# A nanobody against YbeD from Piscirickettsia

The last residue of the target chain, a leucine, lay where all three binding loops (CDRs) of the starting nanobody met. The site on this protein, YbeD from Piscirickettsia, extended from that tail to helices and β-strands. All structures and binding outcomes described here were predicted from modelled complexes, and none was measured.

Target sequence: MKTDNFKELLEENYTWPAEYPFKFIVPKDQIDLVLALFPEQMVKQTPSKKGNYISISCKKWVQSSEAVLALYEQAAQIQGLISL

Starting nanobody: QVQLVETGGGLVQPGGSLRLSCTASGFSSGTPAMYWVRQAPGKGLEWLSGIILRIGYISYARSVKGRFTISRDNAKNTLYLQMNSLQPDDTAVYFCVKVVADDDGDWFEMYWGQGTQVTVSS

Predicted structure:
């Protein structure tokens, strides 16, 4: 709405292109939707104790702060997804 | 150990407003993310809104966007949910959730508060 604090923090801490560490937790039945955000990427997957959720970690090269924001916005459309 | 305490629930008329608070205490590695989640009677969990603490990214579920506002007071270690334009189908127990994960992705934990009841009824 006003100044985008997240975008400002990205610009202060990164010079693009850069490797950005994405982390998500997702219900297990939604995993394929999250993996589609990281095609041809090395993705670490760690299931929860009960196996109902999967943690996803991926260090991805991104071209800009806008690309990071776009990925978070795409991820947020996935039901039950937790961004970290 | 992490402890989360929600307050601010209660009975409110349709169209009314409430502000929920969640105070976190105890040790945790890093400051990953915090969420508000609700469960209506006989329903599953609905993840409403969250903040990624390290970067300040905020998300909202479509059902509450425009009506609810999440915010945080870092000095008080408190997460807020301002709820406006409440309707009967917002009746639920509201939970504060803190999610902690390590940098390498080897583990994660979810810590849940006890919940606070919100009832919207005339």
């Amino acid at each position: 709405m006003k100044t985008d604090n997240f975008k400002e923090l990205l610009e202060e801490n990164y010079t693009w292109p850069a490797e950005y560490p994405f982390k998500f937790i997702v219900p297990k039945d939604q995993i394929d939707l999250v993996l589609a955000l990281f095609p041809e990427q090395m993705v670490k997957q760690t299931p929860s104790k009960k196996g109902n959720y999967i943690s996803i970690s991926c260090k991805k090269w991104v071209q800009s702060s806008e690309a990071v924001l776009a990925l978070y916005e795409q991820a947020a459309q996935i039901q039950g997804l937790i961004s970290l | 150990q992490v402890q989360l305490v929600e307050t601010g629930g209660g009975l409110v008329q349709p169209g009314g407003s409430l502000r929920l608070s969640c105070t976190a205490s105890g040790f945790s590695s890093g400051t990953p993310a915090m969420y508000w989640v609700r469960q209506a009677p006989g329903k599953g969990l609905e993840w409403l809104s969250g903040i990624i603490l390290r970067i300040g990214y905020i998300s909202y579920a479509r059902s509450v966007k425009g009506r609810f506002t999440i915010s945080r007071d870092n000095a008080k270690n408190t997460l807020y949910l301002q709820m406006n334009s409440l309707q009967p189908d917002d009746t639920a127990v509201y939970f504060c959730v803190k999610v902690v994960a390590d940098d390498d992705g080897d583990w994660f934990e979810m810590y849940w508060g006890q919940g606070t009841q919100v009832t919207v009824s005339s």

Numbering is sequential along each chain and follows no antibody scheme. Each design was made from, and compared with, the best so far, called the incumbent. All substitutions were in the binder.

## The tail and the strands

The first design made I52→L in CDR2, where isoleucine had touched the target's Y72, S83 and L84. The predicted verdict on binding was steady, and the start remained the incumbent. Leucine kept Y72 and L84 but lost S83, suggesting that the two isomers filled the space about equally well.

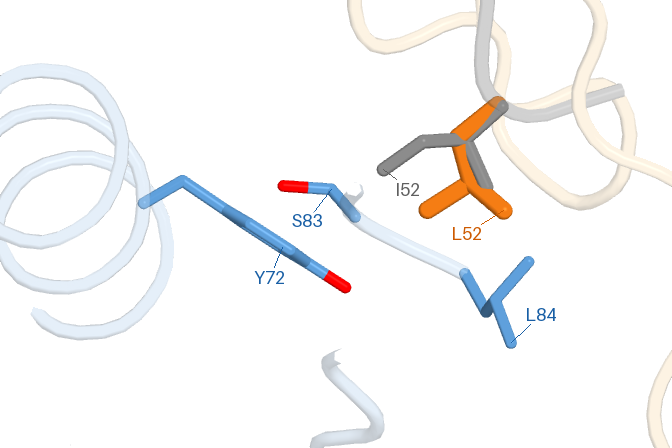
I52→L beside target Y72, S83 and L84, with the old side chain gray, the new one orange and target residues blue. These views use one predicted model apiece and draw its polar contacts as dashes; the text follows the consensus of the predictions, so the two can differ.

D106→Y removed a CDR3 salt bridge to the target's K44. Incorporating it was expected to leave affinity about the same, and it was not kept. Tyrosine lay against the lysine, so packing may have compensated for the lost charge pair.

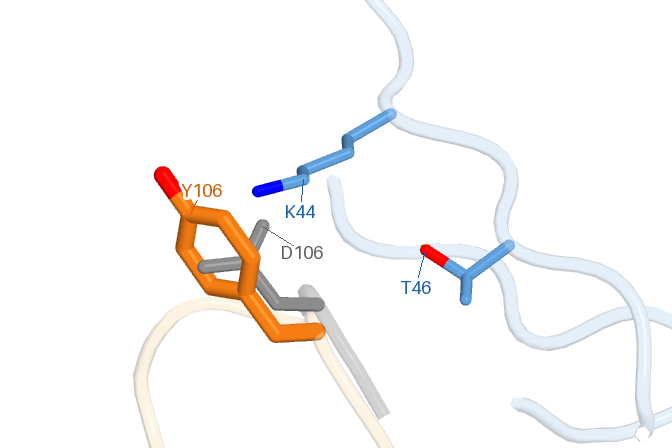
D106→Y with target K44 and T46.

Y35→N and F108→N came together. In CDR1, Y35 had touched target I82 and hydrogen-bonded to the S83 backbone; in CDR3, F108 had covered target I25, P47, S48, Y53 and S55. The variant looked like a far worse binder in the prediction. No reliable pose emerged, perhaps because small polar amides could not replace the aromatic surfaces.

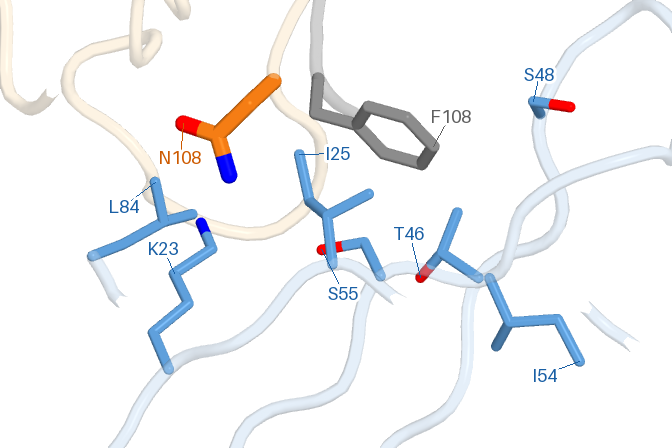
F108→N among target I25, S48 and S55.

G105→I added a side chain where CDR3 had made only a backbone hydrogen bond to target T46. After this substitution, the binder was predicted to bind much as before, and glycine stayed. Isoleucine touched target K23 and S55, and its backbone bonded to S55. The loss of the T46 bond and of binder D102's bond to K23 may have offset these gains.

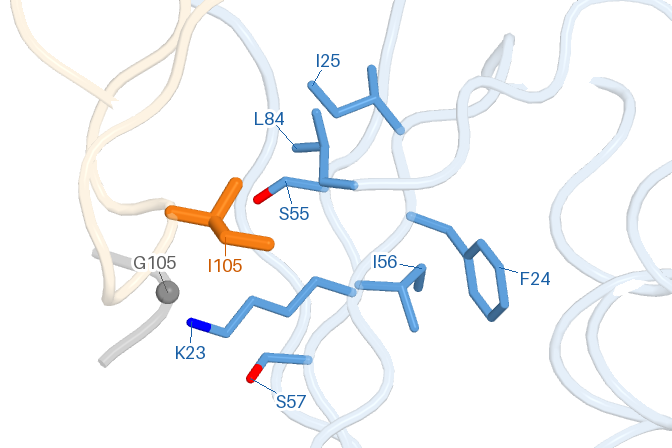
G105→I near target K23 and S55.

## Between the tail and the helices

I52→T altered the contact with target Y72, S83 and L84, while G56→Y enlarged a CDR2 residue with no steady partner. Binding was computed to be stronger than the incumbent's, and both were carried forward. T52 stayed against S83 and L84 and hydrogen-bonded to the S83 backbone, while Y56 reached the target's helical L9. A better fit at the tail, added helix coverage or both could have helped.

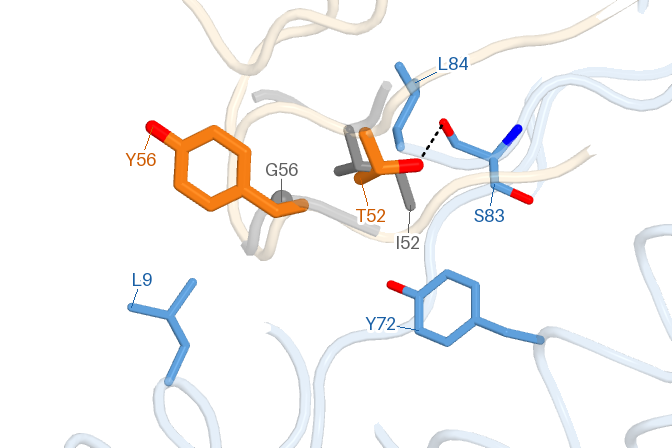
I52→T and G56→Y with target L9, Y72, S83 and L84.

R54→L was paired with Y57→Q in CDR2. The arginine had hydrogen-bonded to target Y20, Y72 and the L84 backbone. The tyrosine had rested on target F6, L69, Y72, E73 and A76, bonding to E73 and the Y72 backbone. The predicted verdict was much worse binding, with no dependable pose. Leucine lacks arginine's donors and glutamine lacks the ring, so either loss could have been responsible.

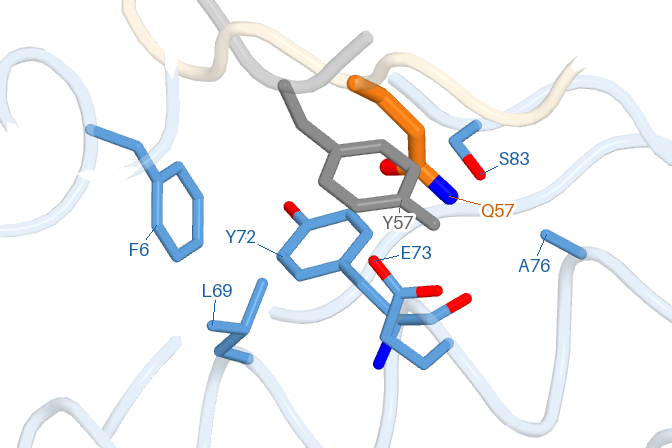
Y57→Q, laid onto the earlier design's pose, beside target F6, L69, Y72 and E73.

Y35→W and T52→N changed two residues that had bonded to the target's S83 backbone. Incorporating them was expected to reduce affinity sharply. The complex could not be modelled with confidence; the larger indole may have crowded the tail, though its effect was not isolated.

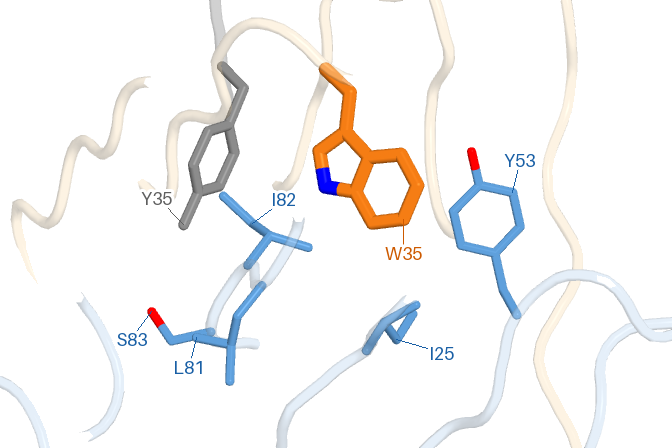
Y35→W near target L81, I82 and S83.

Y35→P came with V99→L in CDR3. Both original residues had touched target I82, and the valine also met L84. In the prediction, this variant looked far worse than the incumbent, and its placement was uncertain. Proline could have disturbed the binder's strand as well as removing the ring, or leucine could have fitted poorly.

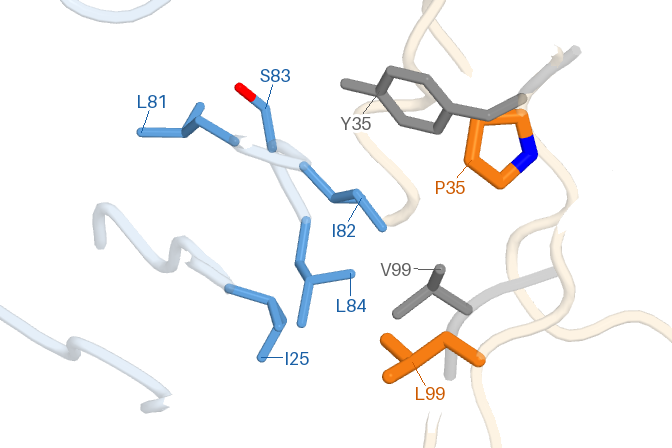
V99→L and Y35→P with target I82, S83 and L84.

I55→Y replaced a CDR2 side chain that had touched target F6 and Y72. After this substitution, the binder was predicted to bind more tightly, and the design became the incumbent. Tyrosine left Y72 but spanned target F6, L9, L10, N13, Y14 and Y20. Its broad ring probably filled this largely hydrophobic patch better, outweighing hydrogen bonds lost by binder T52 and R54.

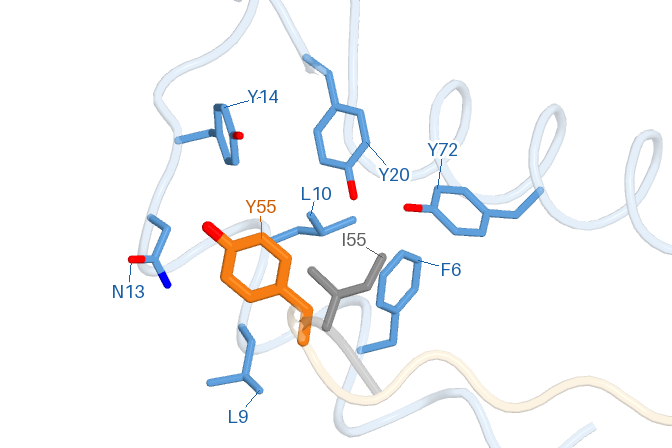
I55→Y among target F6, L9, L10, N13, Y14 and Y20.

## The edges of the site

D106→T again removed the salt bridge to target K44. Binding was computed to be far weaker than the incumbent's. Threonine only grazed target K44 and T46. It apparently offered neither aspartate's charge nor tyrosine's reach, although tyrosine had been tested in an earlier background.

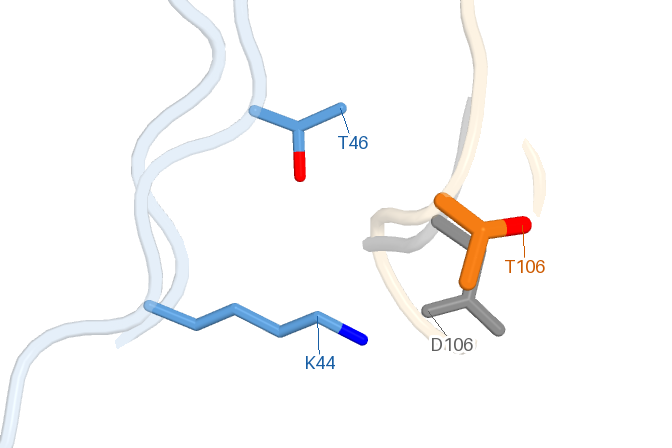
D106→T with target K44 and T46.

P32→A changed a CDR1 residue without a steady contact, and I58→M a CDR2 residue that had brushed target M1, K2 and T3. The predicted verdict was improved binding, and both substitutions were kept. Methionine settled against M1 and K2, while alanine just reached target L84. The longer, flexible side chain or the release of proline's backbone constraint might have contributed.

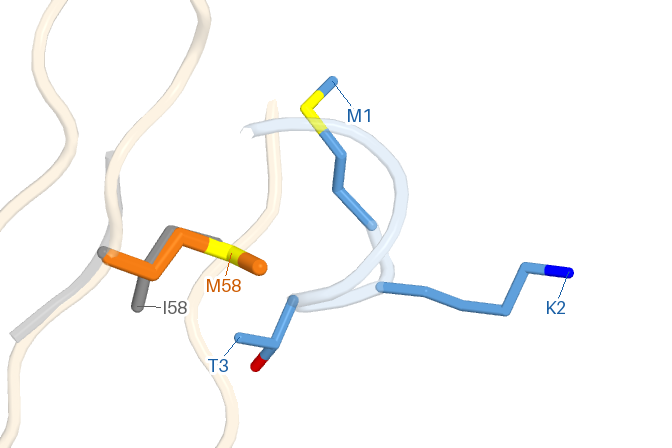
I58→M beside target M1, K2 and T3.

A32→Y enlarged the residue skimming target L84, while Y57→I removed the ring lying on target F6, L69, Y72 and E73. Incorporating both was expected to make little difference to affinity, so the incumbent stood. Y32 still hardly met L84, and I57 retained only F6 and Y72, losing the E73 hydrogen bond. Those hydrophobic contacts may have been the useful ones at position 57.

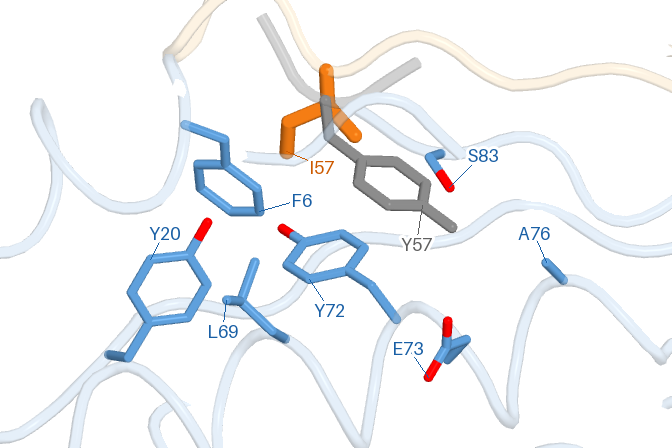
Y57→I with target F6, L69, Y72 and E73.

Y56→V and G105→L changed, respectively, a contact with target L9 and a residue whose backbone bonded to target T46. The modelled variant looked like a much poorer binder. Valine merely brushed target N5, whereas leucine kept the T46 bond and touched target K23, S55, S57 and L84. Binder R54 and Y57 lost some packing, but the contacts did not clearly explain so large a drop.

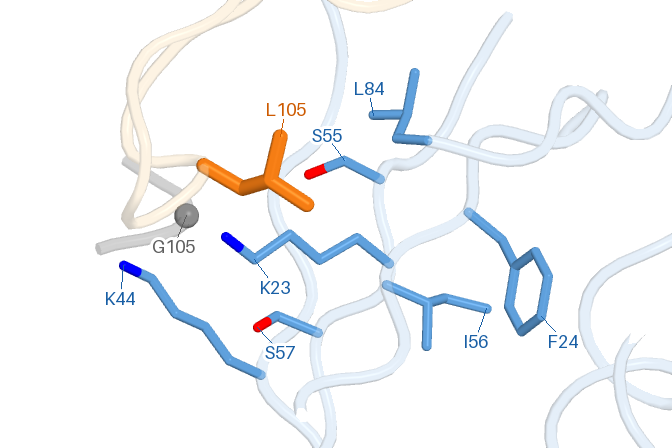
G105→L among target K23, S55, S57 and L84.

## The tail backbone and its neighbours

T52→L put a larger residue where threonine had touched target S83 and L84. After this substitution, the binder was predicted to bind far more loosely. Leucine met target Y72 and L84, while binder R54 lost its packing on target Y20 and P21 and its bond to the P21 backbone. Since leucine had earlier matched isoleucine, both may have been too bulky for the best seating of CDR2.

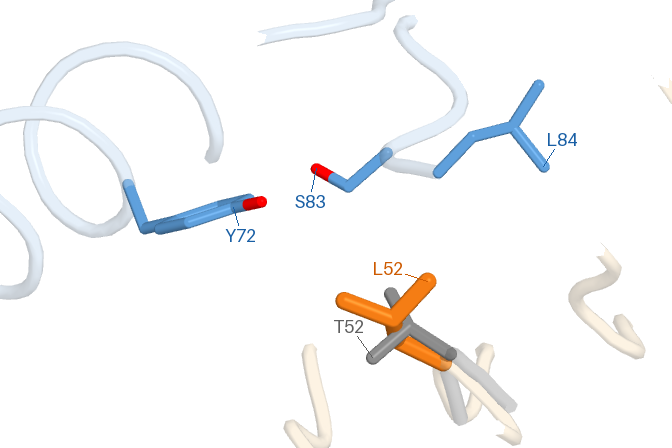
T52→L with target Y72, S83 and L84.

T52→N changed the same tail contact, and Y55→I withdrew the ring from the patch around target L9, L10 and Y14. Binding was computed to be much weaker than the incumbent's. Asparagine kept the tail contacts and bonded to the target's L84 backbone, but isoleucine reached only target F6 and Y72. Losing the ring probably mattered, given its earlier benefit alone, though asparagine may have added to the cost.

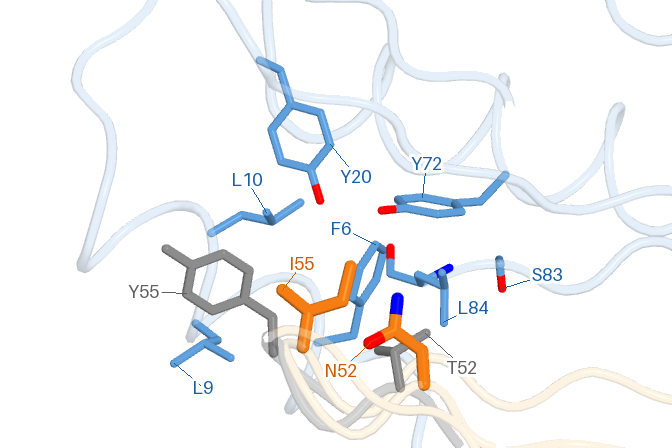
Y55→I and T52→N near target F6, L9, Y72, S83 and L84.

Y35→L and Y56→W replaced the tyrosines at the target's I82 and S83 and at its L9, respectively. The predicted verdict was greatly worsened binding. Leucine retained I82 without the S83 hydrogen bond, and tryptophan found no stable partner. Either loss could have contributed.

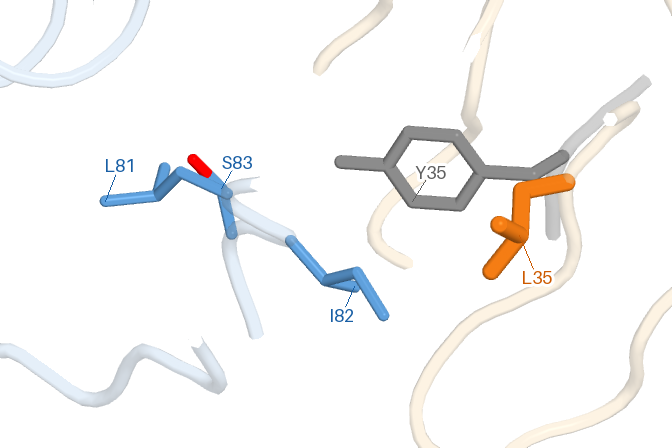
Y35→L beside target L81, I82 and S83.

Y35→F removed only the hydroxyl from the residue that had touched target I82 and bonded to the S83 backbone. Incorporating it was expected to reduce affinity. Phenylalanine still met I82, but the hydrogen bond disappeared, as did the contacts of binder W47 with I82 and binder Y55 with target Y20. The hydroxyl probably helped hold the tail in position.

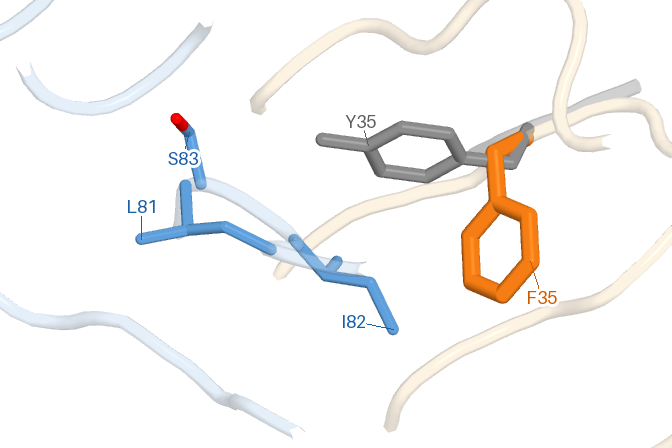
Y35→F beside target L81, I82 and S83.

## The amino-terminal region

Y56→G and M58→I restored the starting residues at positions that had touched target L9 and target M1 and K2, respectively. In the prediction, the variant looked neither better nor worse than the incumbent, which was retained. Glycine grazed target K2 and F6, and isoleucine kept K2. Y56 and M58 thus seemed jointly dispensable, pointing indirectly to T52 and A32 as contributors to the earlier paired gains.

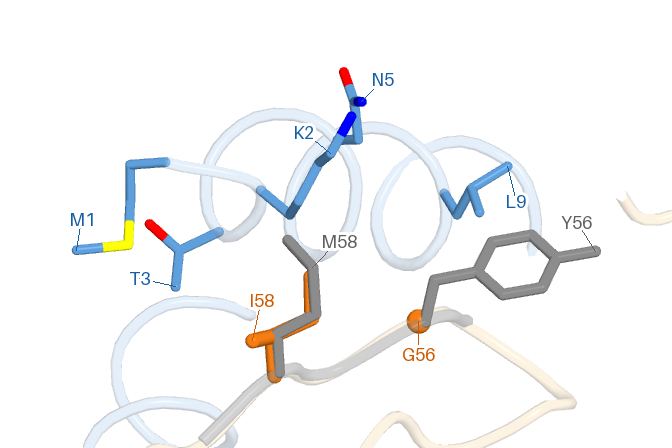
Y56→G and M58→I with target M1, K2 and L9.

R54→F was combined with Y55→G. The arginine had lain against target Y20 and P21 and bonded to the P21 and L84 backbones, while the tyrosine had covered the patch around target F6, L10 and Y14. Binding was computed to be far weaker than the incumbent's. Neither replacement held a steady contact, plausibly because phenylalanine's side chain cannot donate those bonds and glycine cannot fill the patch.

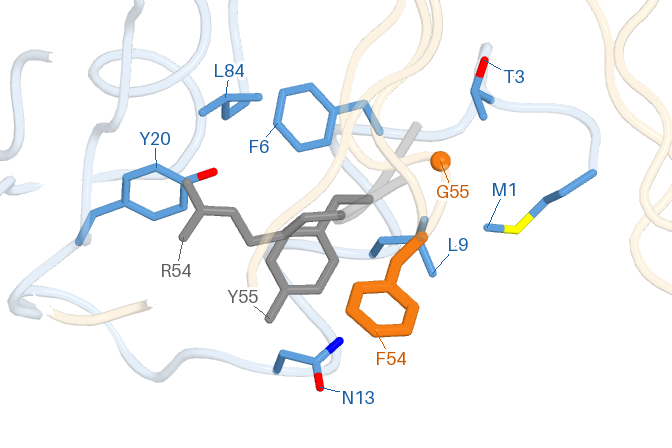
Y55→G and R54→F near target F6, L9, N13, Y20 and L84.

## The interface as a whole

The best design carried P32→A, I52→T, I55→Y, G56→Y and I58→M. It was predicted to bind far better than the start, with a confidently modelled interface.

Final nanobody: QVQLVETGGGLVQPGGSLRLSCTASGFSSGTAAMYWVRQAPGKGLEWLSGITLRYYYMSYARSVKGRFTISRDNAKNTLYLQMNSLQPDDTAVYFCVKVVADDDGDWFEMYWGQGTQVTVSS

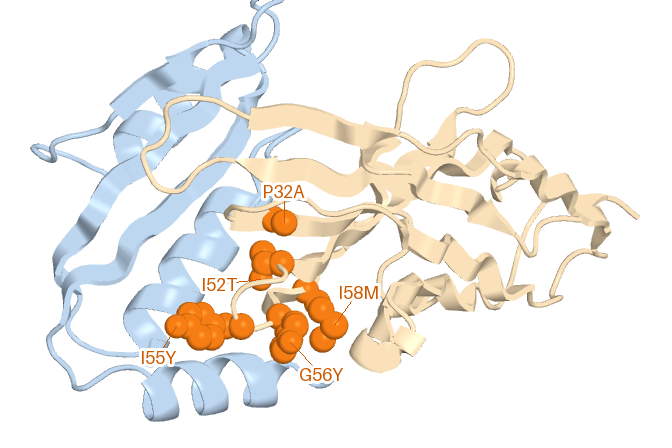
The whole final complex, with the target pale blue, the binder pale orange and side chains that differ from the start as orange spheres.

At the target's tail, the predictions favored a binder with tyrosine at 35, supplying both a ring and a hydroxyl, and a compact threonine at 52. Binder A33, W47 and V99 provided the surrounding packing, and R54 bonded to the target's backbone. On the helices, the predictions favored a broad aromatic at binder position 55 and appeared to accept either tyrosine or isoleucine at 57. Along the strands, the favored binder kept its CDR3 backbone hydrogen bonds, the ring of F108 and a residue at 106 able to engage target K44 by charge or packing.

The clearest things to avoid, by these predictions, were loss of the hydroxyl at 35, leucine at 52 and threonine at 106. Replacing R54, V99 or F108, or placing valine or tryptophan at 56, also accompanied large predicted losses, but these were tested only in pairs. Extra contacts from a bulky residue at 105 brought no predicted gain.